# Designing a minibinder for a Monosporascus Ecp2 domain

The binder covers a surface of strands and loops on an Ecp2 effector protein domain-containing protein from Monosporascus. That surface runs from a tryptophan-bearing loop, across a partly hydrophobic sheet, to a cluster of charged residues and the C-terminal tail. All structures and binding effects here are model predictions, and experiments might show something different.

Target sequence: MVAFTKSILSLLAIAAFTNAAPTTDADSATVKRQRGVSCFDTDNENERASLSGAVECINYLASLGDTPCSASVGGTAFCNRPGVQITGIADTWQGAVSPCNNVARAAGAILDRCSRPGDNTVKGQNPAWGNGDLLVDIRNLVPIS

Starting binder, 78 residues in four helices: QSMKEKILKVIEKNIEKVEEALKKGYSLEEGLNLFLRLAREEFKDDPDGEFYFRRVLNEDEPEKVEKRIEKIKEKVSQ

Backbone model:
Amino acid sequence: MVAFTKSILSLLAIAAFTNAAPTTDADSATVKRQRGVSCFDTDNENERASLSGAVECINYLASLGDTPCSASVGGTAFCNRPGVQITGIADTWQGAVSPCNNVARAAGAILDRCSRPGDNTVKGQNPAWGNGDLLVDIRNLVPIS
Amino acid sequence: QSMKEKILKVIEKNIEKVEEALKKGYSLEEGLNLFLRLAREEFKDDPDGEFYFRRVLNEDEPEKVEKRIEKIKEKVSQ
Repeated sequence: MVAFTKSILSLLAIAAFTNAAPTTDADSATVKRQRGVSCFDTDNENERASLSGAVECINYLASLGDTPCSASVGGTAFCNRPGVQITGIADTWQGAVSPCNNVARAAGAILDRCSRPGDNTVKGQNPAWGNGDLLVDIRNLVPIS
Repeated sequence: QSMKEKILKVIEKNIEKVEEALKKGYSLEEGLNLFLRLAREEFKDDPDGEFYFRRVLNEDEPEKVEKRIEKIKEKVSQ
């Protein structure tokens, strides 16, 4: 049997085989990680960020390129503009670091998925591009009551 | 009960649970990361609550929490 026959059936069987072989992923159940964009359509309307302010922050962070954006466990404000804070949050006690451009990419995905067109507001989270230990949060920061 | 008061109570509850883990032989690093995991579980259905937890932790508490857990580790080790 030549590889060509296997390749044709393998395109269909690879998709089915990969779907049928996730049983080894049970070992990864030791720690669950946030996998992508989360949009927050919660009751706290006051915490929805200005979309235009978020764009300004993203442009600023993108301009920093490979400059390190370091986040602590308590959160680090990476950018503040009227109506928005972009915050980095580390998932390990030691902290987390990503290039600021990768923070900007993650924030851009939040805007793409989570912007509300009726009033141009946004609220959401996404891990930094390529680094699941640094969570990027976009919201309007209001006092804790 | 304010959200800040609720969060301060969660911090205390988590430190108590970390103390029990340290008595069972967890390292300091394992205990500190357990503290974070317990907070994520507490607020798993409330991402605003977890964000506020991180804010309260950041204001005055990360070094205080770390020092408290360090002292507990020292005491349970001898």

Binder helices 2 and 4 flank target W93, helix 3 lies across the sheet, and helix 1 approaches the tail. Each mutant is built on the running best and compared with it.

## The tail and the tryptophan loop

By the model's reckoning, the S2T mutant binds about as well as the starting design, which remains the running best. Serine and threonine both only graze target S145, so the added methyl group appears to have little to work with.

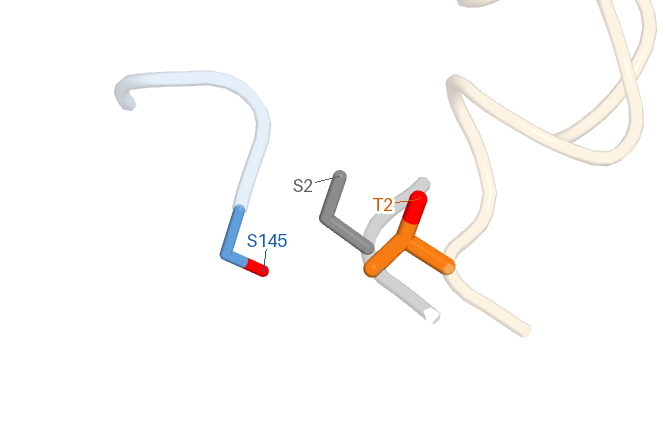
S2T beside target S145, with the old side chain in gray, the new one in orange and the target in blue. Only one of the repeated predictions is pictured each time, with dashes for its possible hydrogen bonds; the discussion ignores those that don't recur across predictions.

P62K is predicted to make a better binder, and it is carried forward. The proline in helix 4 only brushes target W93, whereas lysine packs against both W93 and V73. Its long aliphatic stem plausibly covers more of this nonpolar surface, although binder L57 loses its own contact with W93.

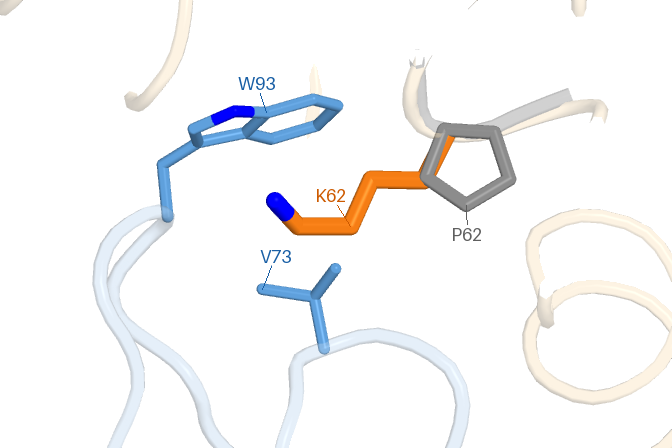
P62K with target V73 and W93, the old binder laid onto the new pose.

The binder bearing K62R is modelled to engage the target about as tightly as the running best does. Arginine lies against the same V73 and W93, and binder L57 regains W93. Either long stem seems to serve, and lysine stays.

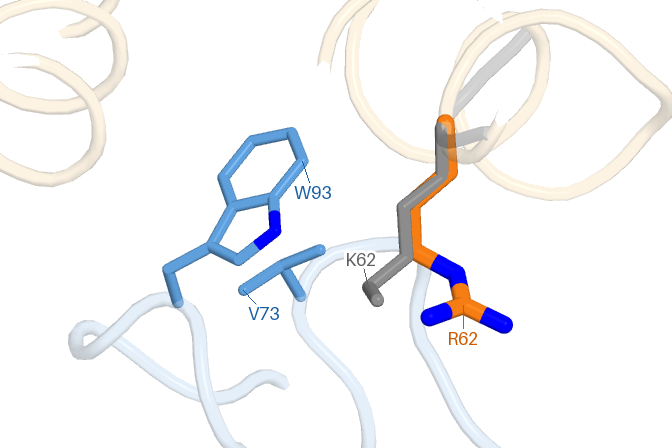
K62R beside target V73 and W93.

## Helix 3 across the sheet

For Y52H, R55I, L57Q and K62L together, predicted affinity is severely compromised. In the running best, Y52 hydrogen-bonds to and packs against target E47, while R55 lies along L141 and I144 and bonds to the V142 backbone. Binder L57 grazes G74, and K62 covers V73 and W93. The mutant cannot be placed on the target reliably, so its contacts are unknown and no single change can be blamed.

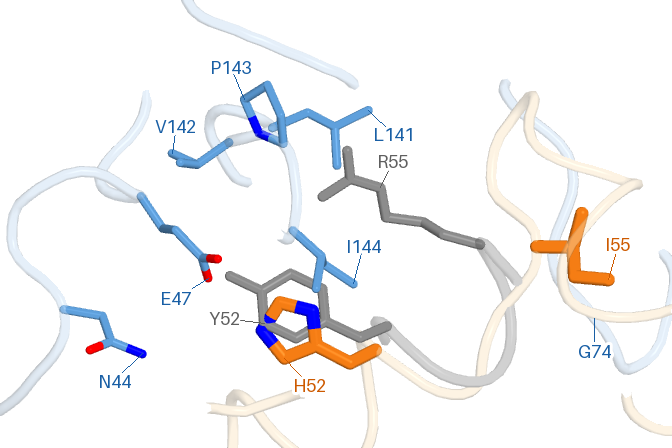
Y52H and R55I with target N44, E47, G74 and L141 through I144.

The R54P mutant's computed affinity falls sharply. This helix 3 arginine forms a salt bridge with target D91, hydrogen-bonds to the V73 and A90 backbones, and packs on G74 and I89. Proline keeps only the packing and may also strain the helix. Binder R40 takes over the backbone bonds, apparently without making up the loss.

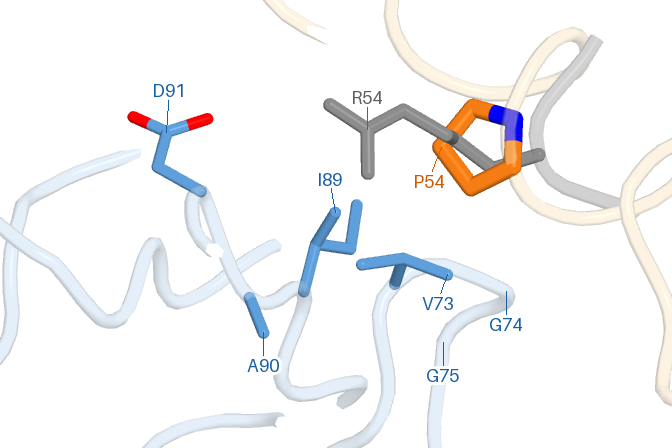
R54P with target V73, G74, G75, I89, A90 and D91.

## Around the rim

With Y26H in place, the binder is expected to match the running best. Neither side chain at this loop position makes lasting contact with the target, and tyrosine stays.

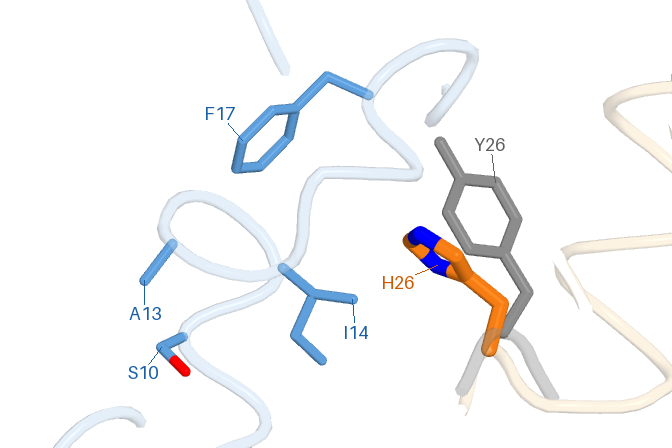
Y26H with target S10, A13, I14 and F17.

The model rates V56I about level with the running best. Valine in helix 3 skims target I144, and the larger isoleucine packs against it. This extra contact brings no clear benefit, so the change is not kept.

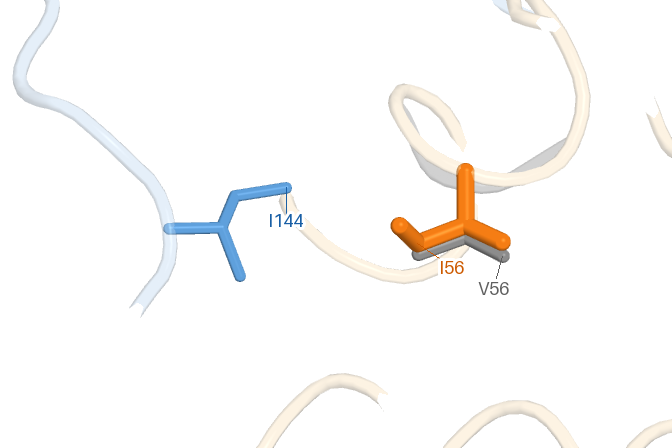
V56I beside target I144.

Y26F is predicted to leave binding essentially unchanged, and it is set aside. Phenylalanine finds no stable partner on the target either, which suggests that the tyrosine hydroxyl contributes little to binding.

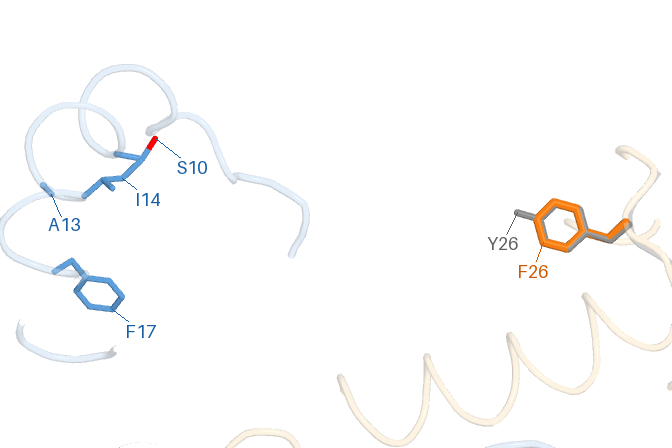
Y26F with target S10, A13, I14 and F17.

## Helices 2 and 4 around W93

The binder bearing L32Q holds the target about as tightly as the running best in the model. Glutamine in helix 2 packs on target W93 just as leucine does, so this contact seems not to need a fully nonpolar side chain. Leucine is retained.

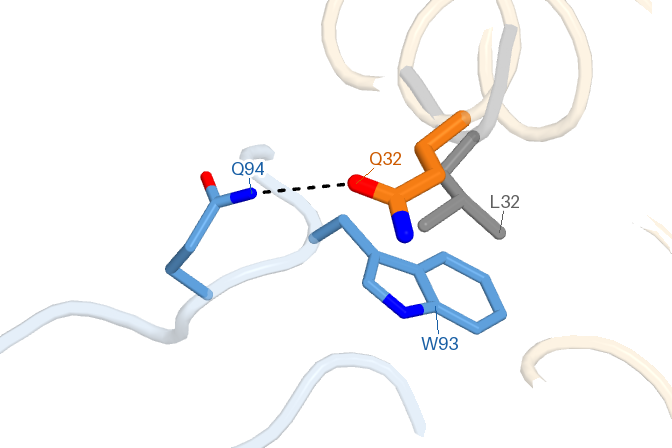
L32Q beside target W93 and Q94.

For M3E, K4R, E29D and R40K together, predicted affinity improves, and this mutant becomes the running best. In helix 1, M3 and K4 have no stable contact in the preceding design, whereas E3 packs on target I144 and R4 grazes I144 and S145. In helix 2, D29 gives up a faint contact with target Q94. K40 preserves the salt bridge to D91 without the arginine's close approach to target R35, which may relieve repulsion.

Elsewhere, binder N33 gains a hydrogen bond to Q94, and L57 packs on W93 while L36 leaves it. The gain cannot be assigned to any one change.

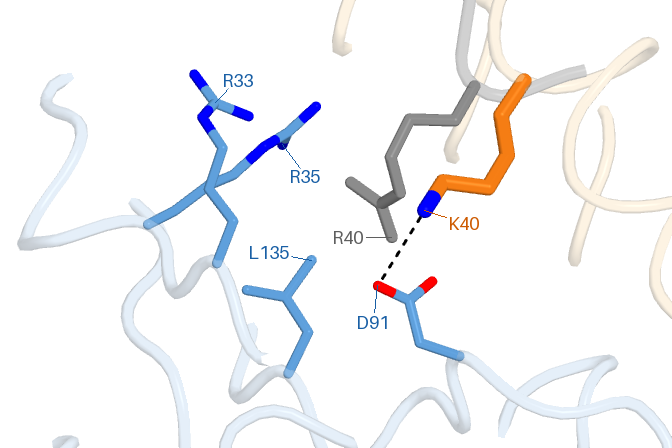
R40K with target R33, R35, D91 and L135.

With E3K, L36F, R55I and E66H combined, computed affinity drops steeply. K3 trades packing on target I144 for a backbone hydrogen bond with S145. F36 keeps V73 but exchanges D91 and T92 for W93, and binder F35 loses its contact with that ring. H66 packs on W93 without the glutamate's hydrogen bond.

I55 loses the arginine's whole hold on target L141, V142 and I144, and only grazes G74. A short, branched side chain probably cannot reach the tail. Both mutants containing R55I fare much worse, though neither isolates it.

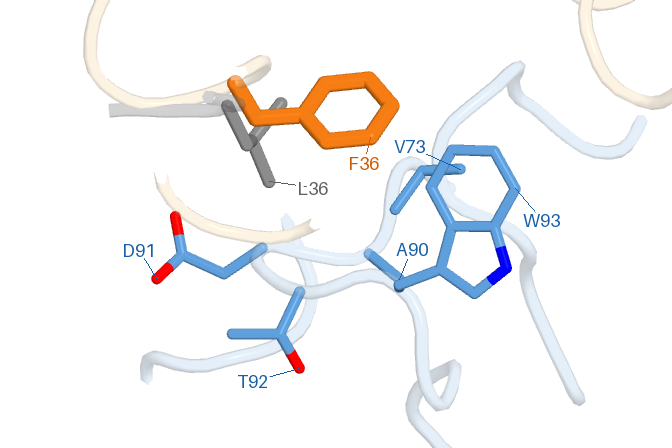
L36F with target V73, A90, D91, T92 and W93.

With K71E in place, the modelled binder appears to match the running best. This helix 4 position has no lasting target contact with either charge. Binder R4 gains a backbone hydrogen bond with target S145 to no evident effect, and the change is not kept.

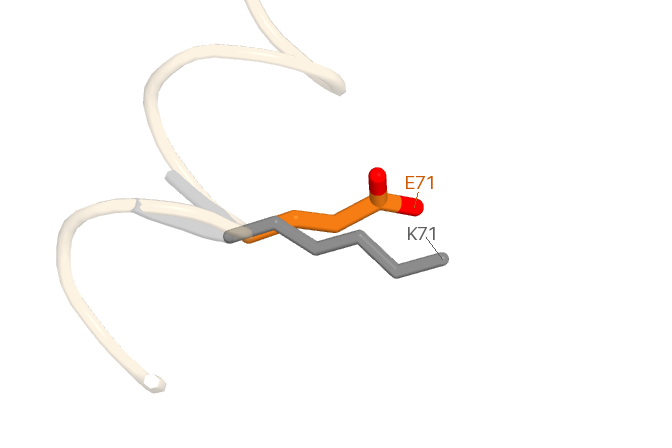
K71E, with no target residue near enough to be drawn.

By the model's reckoning, E66F is a weaker binder than the running best. Glutamate in helix 4 both packs on target W93 and hydrogen-bonds to it, while phenylalanine only packs. Binder N33 also loses its bond to Q94, and L36 shifts from D91 to W93. The likely lesson is that an aromatic neighbor does not replace an acceptor for the indole NH.

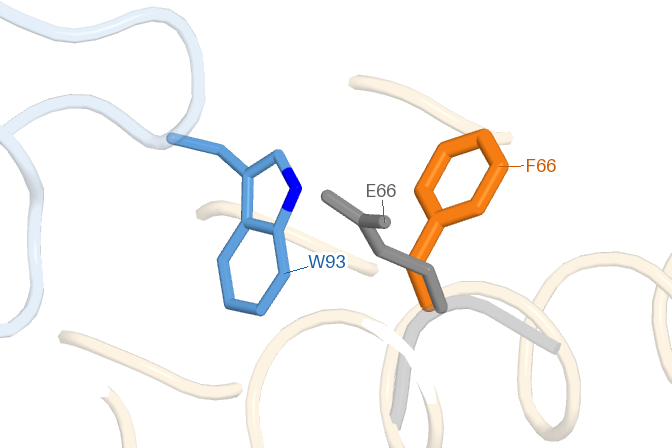
E66F beside target W93.

## The sheet and the charged cluster

Against the running best, F51E is predicted to make a poorer binder. The helix 3 phenylalanine spreads over target T87, I89, D137, R139 and L141. Glutamate retains only R139, forming a salt bridge there, and sits near the like-charged E47. Binder R55 gains a salt bridge to E47 but approaches R139, and Y52 stops packing on E47. The new ion pairs seem a poor exchange for broad ring packing.

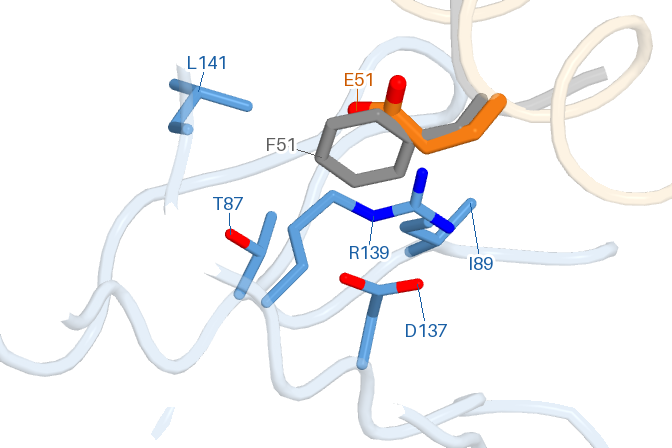
F51E with target T87, I89, D137, R139 and L141.

The binder bearing D48H, V56M, L57R and E66Q is modelled to engage the target far less tightly than the running best. D48 in helix 3 forms salt bridges with target K123 and R139, whereas histidine packs against and hydrogen-bonds to N44 and E47. Binder Y52 loses E47, M56 loses the faint I144 contact, and R57 leaves W93 to skim V73 and G74. Q66 preserves both the packing and the bond with W93. The lost salt bridges are a plausible cause, but the changes cannot be separated.

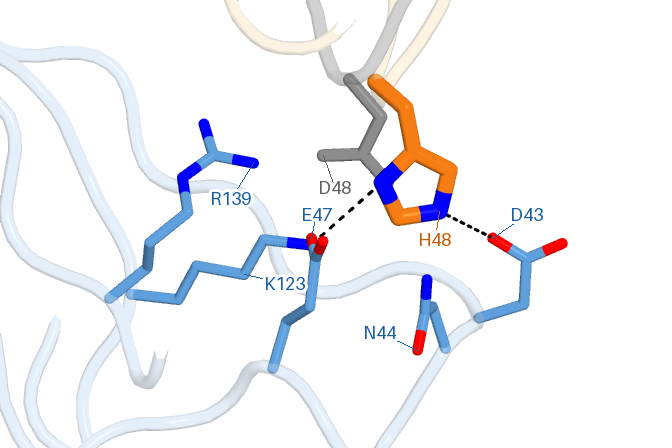
D48H with target D43, N44, E47, K123 and R139.

For Y52K, R55Q, D60S and K62A together, predicted affinity is about unaltered, and the running best stands. K52 replaces the tyrosine's hydrogen bonds to target N44 and E47 with a salt bridge to E47, and packs on I144. Unlike isoleucine, Q55 keeps the packing on L141 and I144 and the bond to the V142 backbone, suggesting that reach and a donor matter more than charge.

Loop position 60 stays out of contact. A62 keeps W93 but loses V73, and L57 leaves W93. Binder R4 and V56 gain contacts with the tail, which may offset these losses.

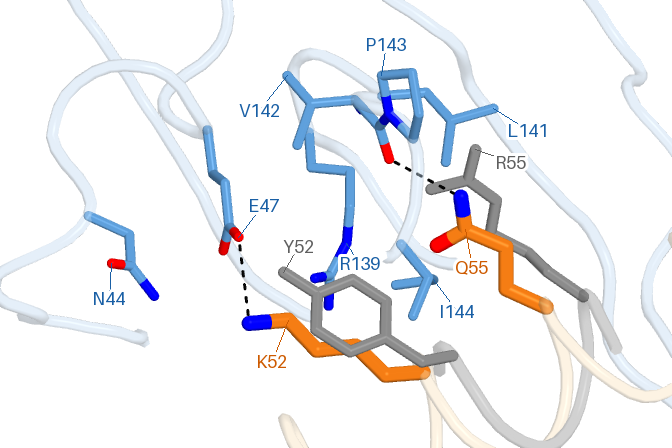
R55Q and Y52K with target N44, E47, R139 and L141 through I144.

The D48S mutant's computed affinity decreases, so aspartate stays. Serine hydrogen-bonds to target D43, E47 and K123 but cannot form the salt bridges with K123 and R139. Binder N33 also loses Q94, and L36 loses V73. As with histidine, neutral hydrogen bonds appear not to replace the negative charge, even though aspartate sits near E47.

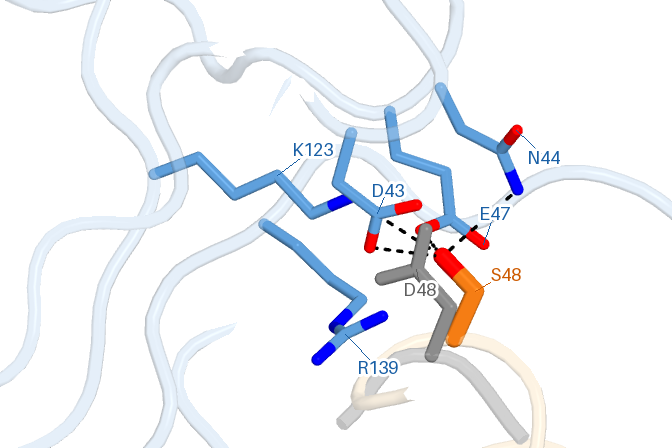
D48S with target D43, N44, E47, K123 and R139.

## What the target wants

The best design overall carries M3E, K4R, E29D, R40K and P62K. It is predicted to bind far better than the starting design, with a confidently modelled interface.

Final sequence: QSEREKILKVIEKNIEKVEEALKKGYSLDEGLNLFLRLAKEEFKDDPDGEFYFRRVLNEDEKEKVEKRIEKIKEKVSQ

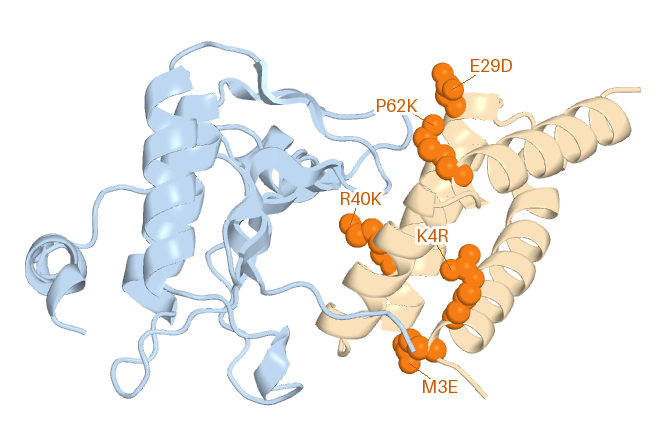
The final complex, with the target in pale blue, the binder in pale orange and the side chains that differ from the start as orange spheres.

The predictions favor an interface carried by binder helix 3: an acid at 48 for target K123 and R139, a broad nonpolar ring at 51 on the sheet, and arginine at 54 for D91 and the nearby backbone. With less direct evidence, they favor a side chain at 52 that bonds to target E47 and a long hydrogen-bond donor at 55 for the tail.

Around target W93, they favor an acceptor at binder 66 and a long side chain at 62, though alanine is tolerated there alongside other changes. Lysine at 40 pairs with target D91 in the best design. Binder positions 2, 26, 32, 56 and 71 tolerate the single changes tried.

The predictions argue against proline at 54, glutamate at 51, a neutral residue at 48 and phenylalanine at 66. Isoleucine at 55 is also suspect, though it is never tested alone.